# A minibinder against a Nudix hydrolase domain-containing protein

Target sequence: MSDRKIHATFECFVKKDDKYLMLHRNSDKKIMPNVWMAPGGKREQGEGLFEAAHREVMEETGLKIKNLKIRATGVGWLQDIGTEVFFHMIVADFKNGEVIDSPDGELRWLTVDEIKKLPNLLAEFSSEILDHIFGDKKNVISYKAIYDHGNHMVEFTLEKN

Starting binder: MEFPFLPEEKDPERLQRLVFRFLAVMAYLFEEFPDSAPARRAAAELRARRDGFRALLRRLPENARRTAERYLGYLERLVA

Predicted starting complex, target first:
Amino acid sequence: MSDRKIHATFECFVKKDDKYLMLHRNSDKKIMPNVWMAPGGKREQGEGLFEAAHREVMEETGLKIKNLKIRATGVGWLQDIGTEVFFHMIVADFKNGEVIDSPDGELRWLTVDEIKKLPNLLAEFSSEILDHIFGDKKNVISYKAIYDHGNHMVEFTLEKN
Amino acid sequence: MEFPFLPEEKDPERLQRLVFRFLAVMAYLFEEFPDSAPARRAAAELRARRDGFRALLRRLPENARRTAERYLGYLERLVA
């Protein structure tokens, strides 16, 4: 039995027209306060990845989604606490519903250009990653990220193939 | 499914999260696995406790309540 602690997480970018729904986490959150990210969370035991995405998007935003595609996968190694994160970036289309007031933060529809200019954007969302996952290429990219001191990224490797 | 325990939650933010979790789980079951045993149990529970669930929705903030009511109506039509 492995002693490794691995968190299985995901981010789901919901597309409506030329915009994507982003979450600005409240300042009182224990983890990643004030960070801009997409709706997402942890996959629960027994849950498929798309099953989890439908659930978390509904919980956080009130929206139904469709046409889910895995666009990126990666691992993060958090050196300070000895924790690994294995996660996926999912892109989905808006299906229906109206955005609710999220208990986790402020939800805003933003263009790709606006997302790239956000302060405190999640470190994995480099311009290169965003251009790929929102672009027309079909392949799923893979990356490795190493963090020191919590959320401070010190290494990022976009894996070949 | 823990539908009968939702009325005991007093924290409005937690109640909202739990309600939308229930709606999401039911929608997934009814849309993707309508003939499964879990879906049939959830549909029977929804039909049996409709008035209680609608009363629960009235405890939500107005923005969330309106959205939740629309989804509940949709789910009821799926299992009618």
């Amino acid at each position: 039995m492995s002693d490794r602690k691995i968190h299985a997480t995901f981010e789901c970018f919901v597309k409506k027209d030329d915009k994507y729904l982003m979450l600005h986490r409240n300042s009182d959150k224990k983890i990643m306060p004030n960070v801009w990210m997409a709706p997402g969370g942890k996959r629960e035991q027994g849950e498929g990845l798309f099953e989890a995405a439908h659930r978390e998007v509904m919980e956080e935003t009130g929206l139904k989604i469709k046409n889910l595609k895995i666009r990126a996968t990666g691992v993060g190694w958090l050196q300070d606490i000895g924790t690994e994160v294995f996660f996926h970036m999912i892109v989905a289309d808006f299906k229906n519903g109206e955005v609710i007031d999220s208990p986790d933060g402020e939800l805003r529809w933003l263009t790709v250009d606006e997302i790239k200019k956000l302060p405190n954007l999640l470190a994995e969302f480099s311009s290169e990653i965003l251009d790929h996952i929102f672009g027309d290429k079909k392949n799923v990219i893979s990356y490795k990220a190493i963090y020191d001191h919590g959320n401070h990224m010190v290494e990022f490797t976009l894996e070949k193939n | 499914m823990e539908f009968p325990f939702l009325p005991e939650e007093k924290d409005p933010e937690r109640l909202q999260r739990l309600v939308f979790r229930f709606l999401a789980v039911m929608a997934y079951l009814f849309e993707e696995f309508p003939d499964s045993a879990p879906a049939r149990r959830a549909a029977a529970e929804l039909r049996a406790r409709r008035d209680g669930f609608r009363a629960l929705l009235r405890r939500l903030p107005e923005n969330a309540r309106r959205t939740a009511e629309r989804y509940l109506g949709y789910l009821e039509r799926l299992v009618a």

All structures and binding outcomes described here are computed predictions, not measurements.

## The helices facing target Met58 and Ile100

The first variant combines p.Ala24Gly and p.Arg70Lys, and the modelled interaction gets stronger. Without its methyl group, binder position 24 only grazes target Met58, while Lys70 preserves the salt bridge to target Glu98. Further along binder helix 2, Ala27 now meets target Lys64, Tyr28 reaches target His54, and Glu31 pairs with target Lys95. Glycine may let the helix settle differently, though neither substitution is tested alone. This becomes the working design.

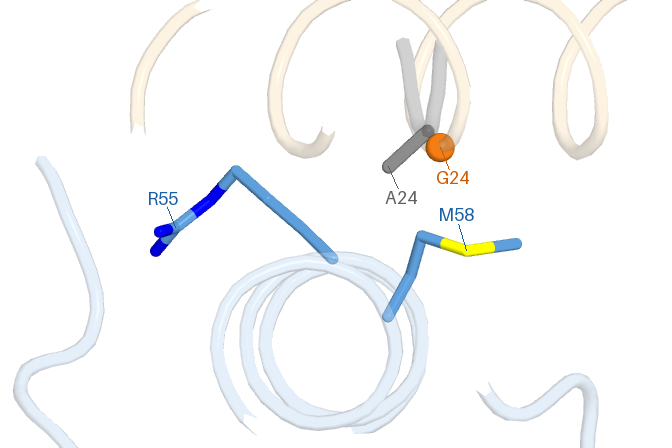
Substitution p.Ala24Gly near target Arg55 and Met58, with the old side chain gray, the new orange and target residues blue. Dashes in these pictures mark polar contacts in a single prediction; the text counts only contacts that most of the models share.

With p.Gln16Asn, p.Ala27Met and p.Tyr71Phe, the design ranks far worse and cannot be placed reliably. In the working design, Gln16 hydrogen-bonds to the backbone of target Asp101, Ala27 lies against target Lys64, and Tyr71, on helix 4, bonds to target Gly62, Lys64 and Asn96. Shorter reach, crowding or altered ring packing could each contribute.

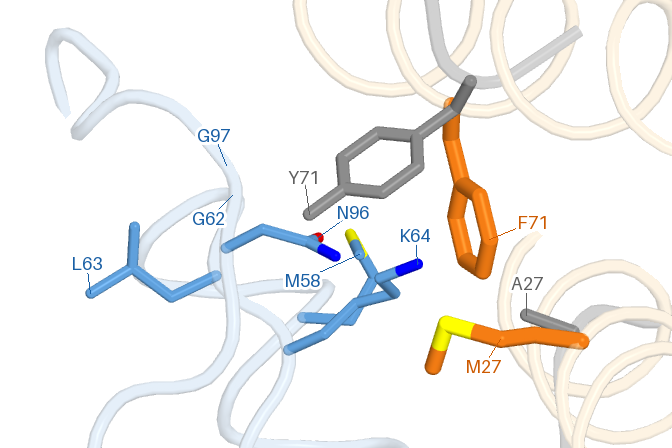
Substitutions p.Tyr71Phe and p.Ala27Met beside target Met58, Gly62, Lys64 and Asn96.

Together, p.Gln16Lys, p.Phe20Trp, p.Lys70Glu and p.Leu78Ile are predicted to destabilize the complex severely. No dependable pose emerges, so the old contacts are the only guide. Binder Phe20 fits against target Met58, Glu59, Gly62 and Ile100, where tryptophan may be too large, and Glu70 would face target Glu98 with a like charge. Binder Leu78 has no lasting contact to lose.

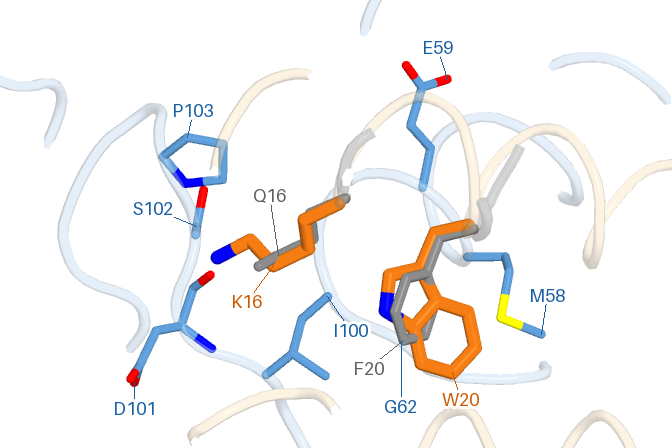
Substitutions p.Phe20Trp and p.Gln16Lys, overlaid on the working design's pose, near target Met58, Ile100 and Asp101.

## The acidic patch and neighboring target loops

Next come p.Arg17Lys and p.Arg21Gln, and predicted affinity falls sharply. The two binder arginines form salt bridges with target Asp104 and Glu44 respectively, despite the nearby positive charges of target Lys29 and Arg55. Lysine keeps the charge but lacks the broad guanidinium group, and glutamine is neutral. Weaker pairing is a plausible cause, although the variant's placement is too uncertain to show it.

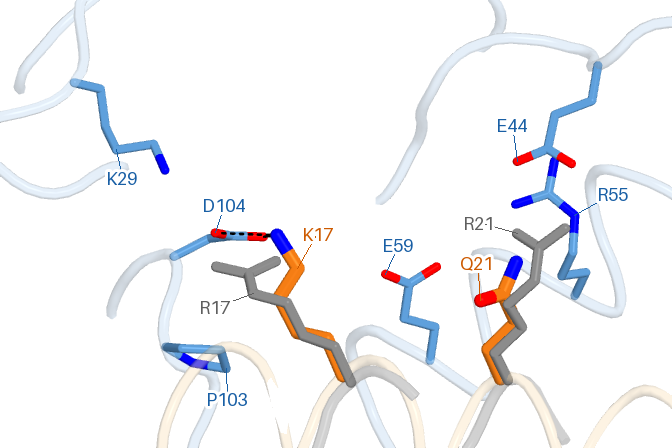
Substitutions p.Arg17Lys and p.Arg21Gln among target Lys29, Glu44, Arg55 and Asp104.

Pairing p.Gln16His with p.Tyr71Ile makes the modelled interaction much weaker, with no trustworthy pose. Histidine may not reproduce glutamine's hydrogen bond to target Asp101. The short, branched isoleucine may also fail to span the surface that binder Tyr71 covers on target Met58, Gly62 and Lys64.

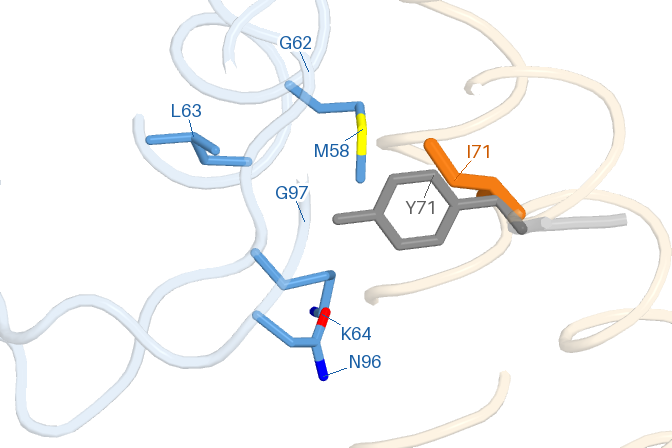
Substitution p.Tyr71Ile with target Met58, Gly62, Lys64 and Asn96.

A variant carrying p.Phe20Asp, p.Arg21Lys, p.Thr67Ile and p.Tyr71Phe ranks far worse. Its binding mode is unresolved, but a carboxylate between target Met58 and Ile100 would probably be costly. The binder's salt bridge to target Glu44, its Thr67 contact with target Ile100 and its Tyr71 contacts are all at stake too, so blame cannot be assigned.

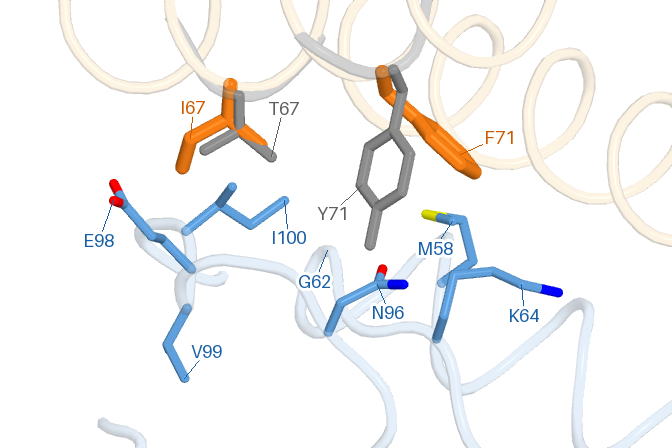
Substitutions p.Tyr71Phe and p.Thr67Ile, overlaid on the working design's pose, near target Met58, Glu98 and Ile100.

On introducing p.Gln16Trp, p.Tyr28Trp and p.Ala64Pro, the modelled interface deteriorates badly and the binder's position becomes uncertain. Binder Ala64 only brushes target Ile100, but proline there could distort helix 4. The tryptophans add bulk where Gln16 bonds to target Asp101 and where Tyr28 rests on target Glu51 and His54. The first variant remains the working design.

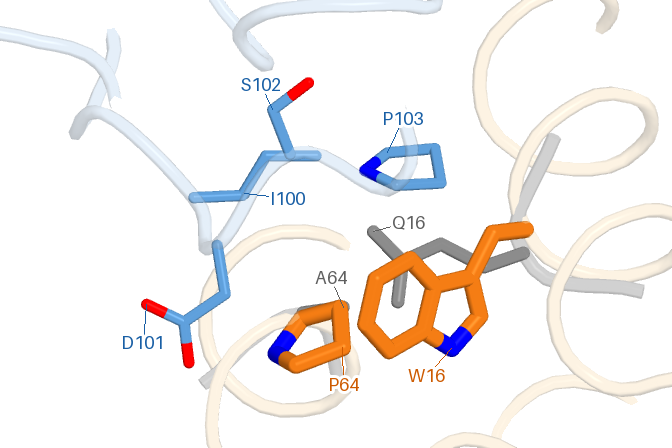
Substitutions p.Gln16Trp and p.Ala64Pro along the target loop from Ile100 to Pro103.

## Helix 2 along target His54 and Met58

The substitutions p.Glu31Asp and p.Glu32Tyr are predicted to stabilize the complex. Binder Asp31 retains the salt bridges to target Lys64 and Lys95, and position 32, previously without a steady partner, now lays a ring against target His54. That added surface may explain the gain, which comes even though Ala27 loosens from target Lys64 and Tyr71 loses its bond to target Asn96. Both substitutions enter the working design.

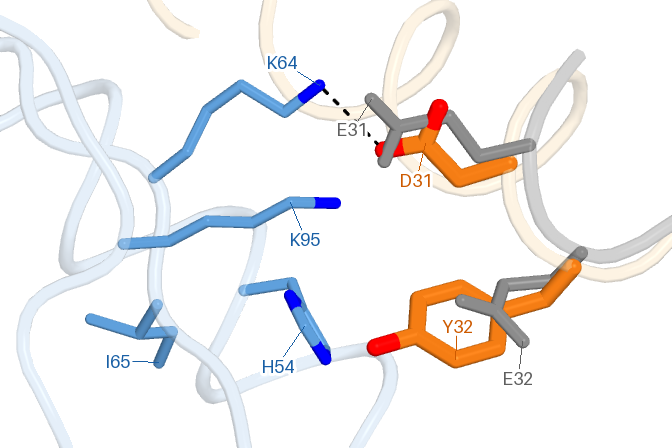
Substitutions p.Glu31Asp and p.Glu32Tyr with target His54, Lys64 and Lys95.

With p.Tyr28Arg and p.Tyr71Phe, predicted affinity falls steeply, and no reliable arrangement is found. Arginine might seem a good partner for target Glu51, but it removes the binder ring that covers both that residue and target His54. Phe71 cannot make tyrosine's bond to the backbone of target Gly62, though this pair does not establish that the bond matters.

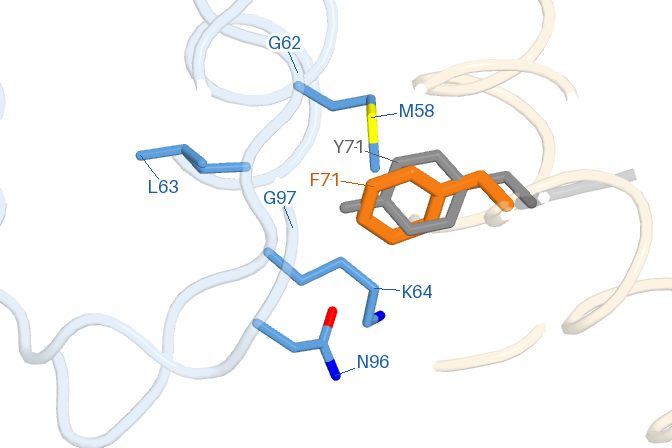
Substitution p.Tyr71Phe near target Met58, Gly62 and Lys64.

Combining p.Phe20Met, p.Gly24Leu, p.Tyr28Arg and p.Tyr74Gln leaves the modelled interaction far weaker and the pose undefined. Binder helix 2 gives up two contacting rings, while Leu24 may crowd target Met58. Binder Tyr74 makes only glancing contact with target Lys64, so its replacement is a less obvious suspect.

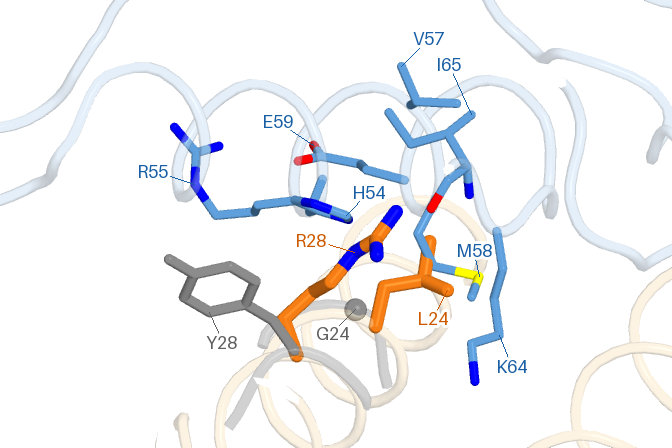
Substitutions p.Tyr28Arg and p.Gly24Leu, overlaid on the working design's pose, near target His54, Arg55 and Met58.

The variant with p.Phe20Leu and p.Tyr28Trp ranks far worse. Binder Trp28 still lies on target Glu51 and His54, but Leu20 holds only target Ile100, giving up Met58, Glu59 and Gly62. New contacts from binder Thr67 to target Gly62 and from Tyr71 to target Asn96 do not compensate. Losing the broad phenyl ring looks the likelier cause, though the tryptophan may contribute.

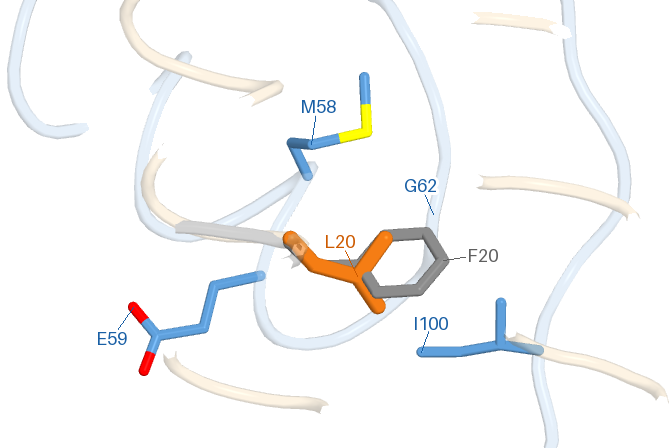
Substitution p.Phe20Leu among target Met58, Glu59, Gly62 and Ile100.

## Helix 4 and the target stretch from Lys95 to Asp104

With p.Phe5Glu, p.Ala27Gly and p.Tyr71Met, the modelled interface improves. Binder Met71 gives up the hydrogen bond to target Gly62 but fits against target Met58, Lys64 and Asn96, suggesting that shape matters more here than a hydroxyl. The binder's Gly27 backbone bonds to target Lys64, which binder Tyr74 now also contacts. Binder Leu23 reaches target Met58, and Thr67 bonds to the backbone of target Glu98. Binder Glu5 has no steady partner. All three substitutions are carried forward, their separate contributions unknown.

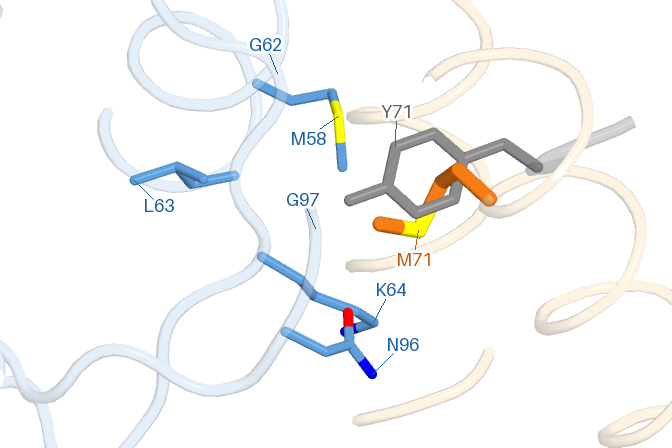
Substitution p.Tyr71Met beside target Met58, Lys64 and Asn96.

Introducing p.Arg17Glu and p.Asn63Val is predicted to destabilize the complex greatly. Binder Glu17 still touches target Pro103, but the salt bridge is gone and its negative charge sits near target Glu59 and Asp104. Binder Val63 loses asparagine's bond to the backbone of target Asp101 and only skims Val99 and Ile100, while binder Met71 slips off target Asn96. Repulsion and lost hydrogen bonding probably both count.

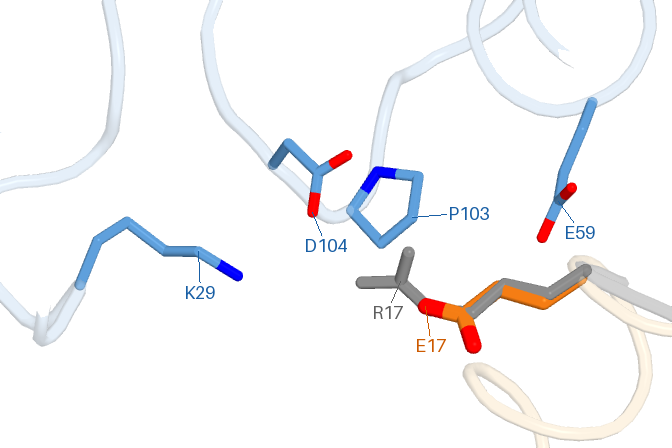
Substitution p.Arg17Glu with target Lys29, Glu59, Pro103 and Asp104.

For p.Phe33Gly, p.Pro38Ala, p.Lys70Phe and p.Arg77Glu together, predicted affinity rises. In the working design, Lys70 no longer holds its salt bridge, whereas Phe70 settles against target Asn96 and Gly97. The other three positions have no consistent target contact, so the ring is the most visible explanation, though indirect effects are possible. The binder loses its Gly27 and Tyr74 contacts with target Lys64 and its Asp31 bridge to target Lys95. All four substitutions join the working design.

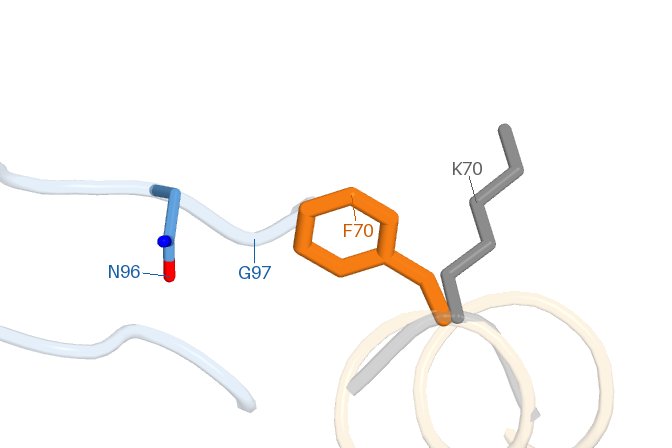
Substitution p.Lys70Phe next to target Asn96 and Gly97.

With p.Phe20Trp, p.Met71Tyr and p.Tyr74Phe, the modelled interaction gets much weaker and the binder has no well-defined position. Tryptophan may again overfill the site between target Met58 and Ile100, and Phe74 cannot keep tyrosine's hydrogen bond to target Lys95. Binder Tyr71 is accommodated in earlier designs, so any cost of restoring it would presumably reflect its changed surroundings. The variant is set aside.

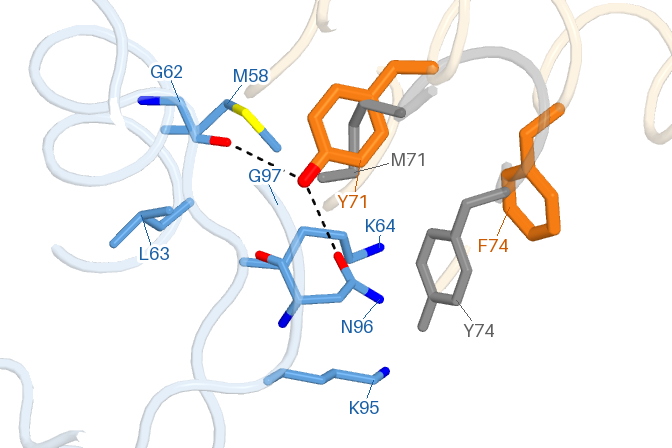
Substitutions p.Met71Tyr and p.Tyr74Phe near target Met58, Lys64, Lys95 and Asn96.

## The whole interface

The best design ranks far better than the start and has a confidently predicted interface. Relative to the start, it carries p.Phe5Glu, p.Ala24Gly, p.Ala27Gly, p.Glu31Asp, p.Glu32Tyr, p.Phe33Gly, p.Pro38Ala, p.Arg70Phe, p.Tyr71Met and p.Arg77Glu.

Final binder: MEFPELPEEKDPERLQRLVFRFLGVMGYLFDYGPDSAAARRAAAELRARRDGFRALLRRLPENARRTAEFMLGYLEELVA

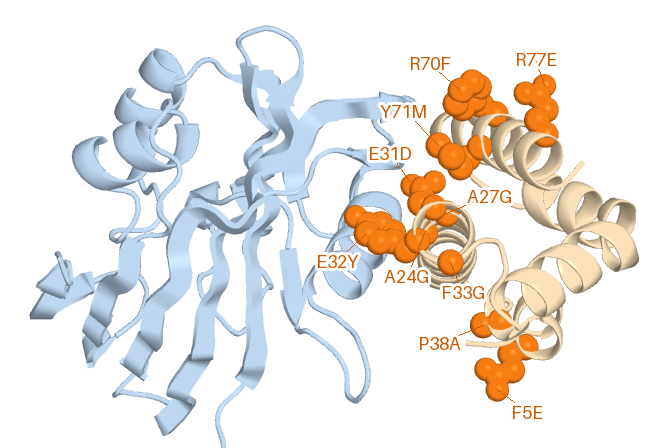
The final complex, with the target pale blue, the binder pale orange and side chains that differ from the start as orange spheres.

On binder helix 2, the predictions favor phenylalanine at 20 against target Met58 and Ile100, and arginines at 17 and 21 for target Asp104 and Glu44. Further along, they favor glycines at 24 and 27, tyrosines at 28 and 32 around target His54, and an acid at 31 for target Lys64. Binder Gln16, Asn63 and Thr67 supply polar groups for the target backbone at Asp101 and Glu98. Helix 4 does best with a ring at 70 over target Asn96 and Gly97, flexible methionine at 71, and tyrosine at 74 toward target Lys95.

The predictions argue against replacing binder Phe20 or Tyr28, disturbing either arginine, giving up the hydrogen bonds from Gln16 and Asn63, or placing proline in helix 4. Phenylalanine and isoleucine at 71 likewise appear only in poorly ranked variants. Because every variant changes several residues, each of these preferences is inferred from combinations.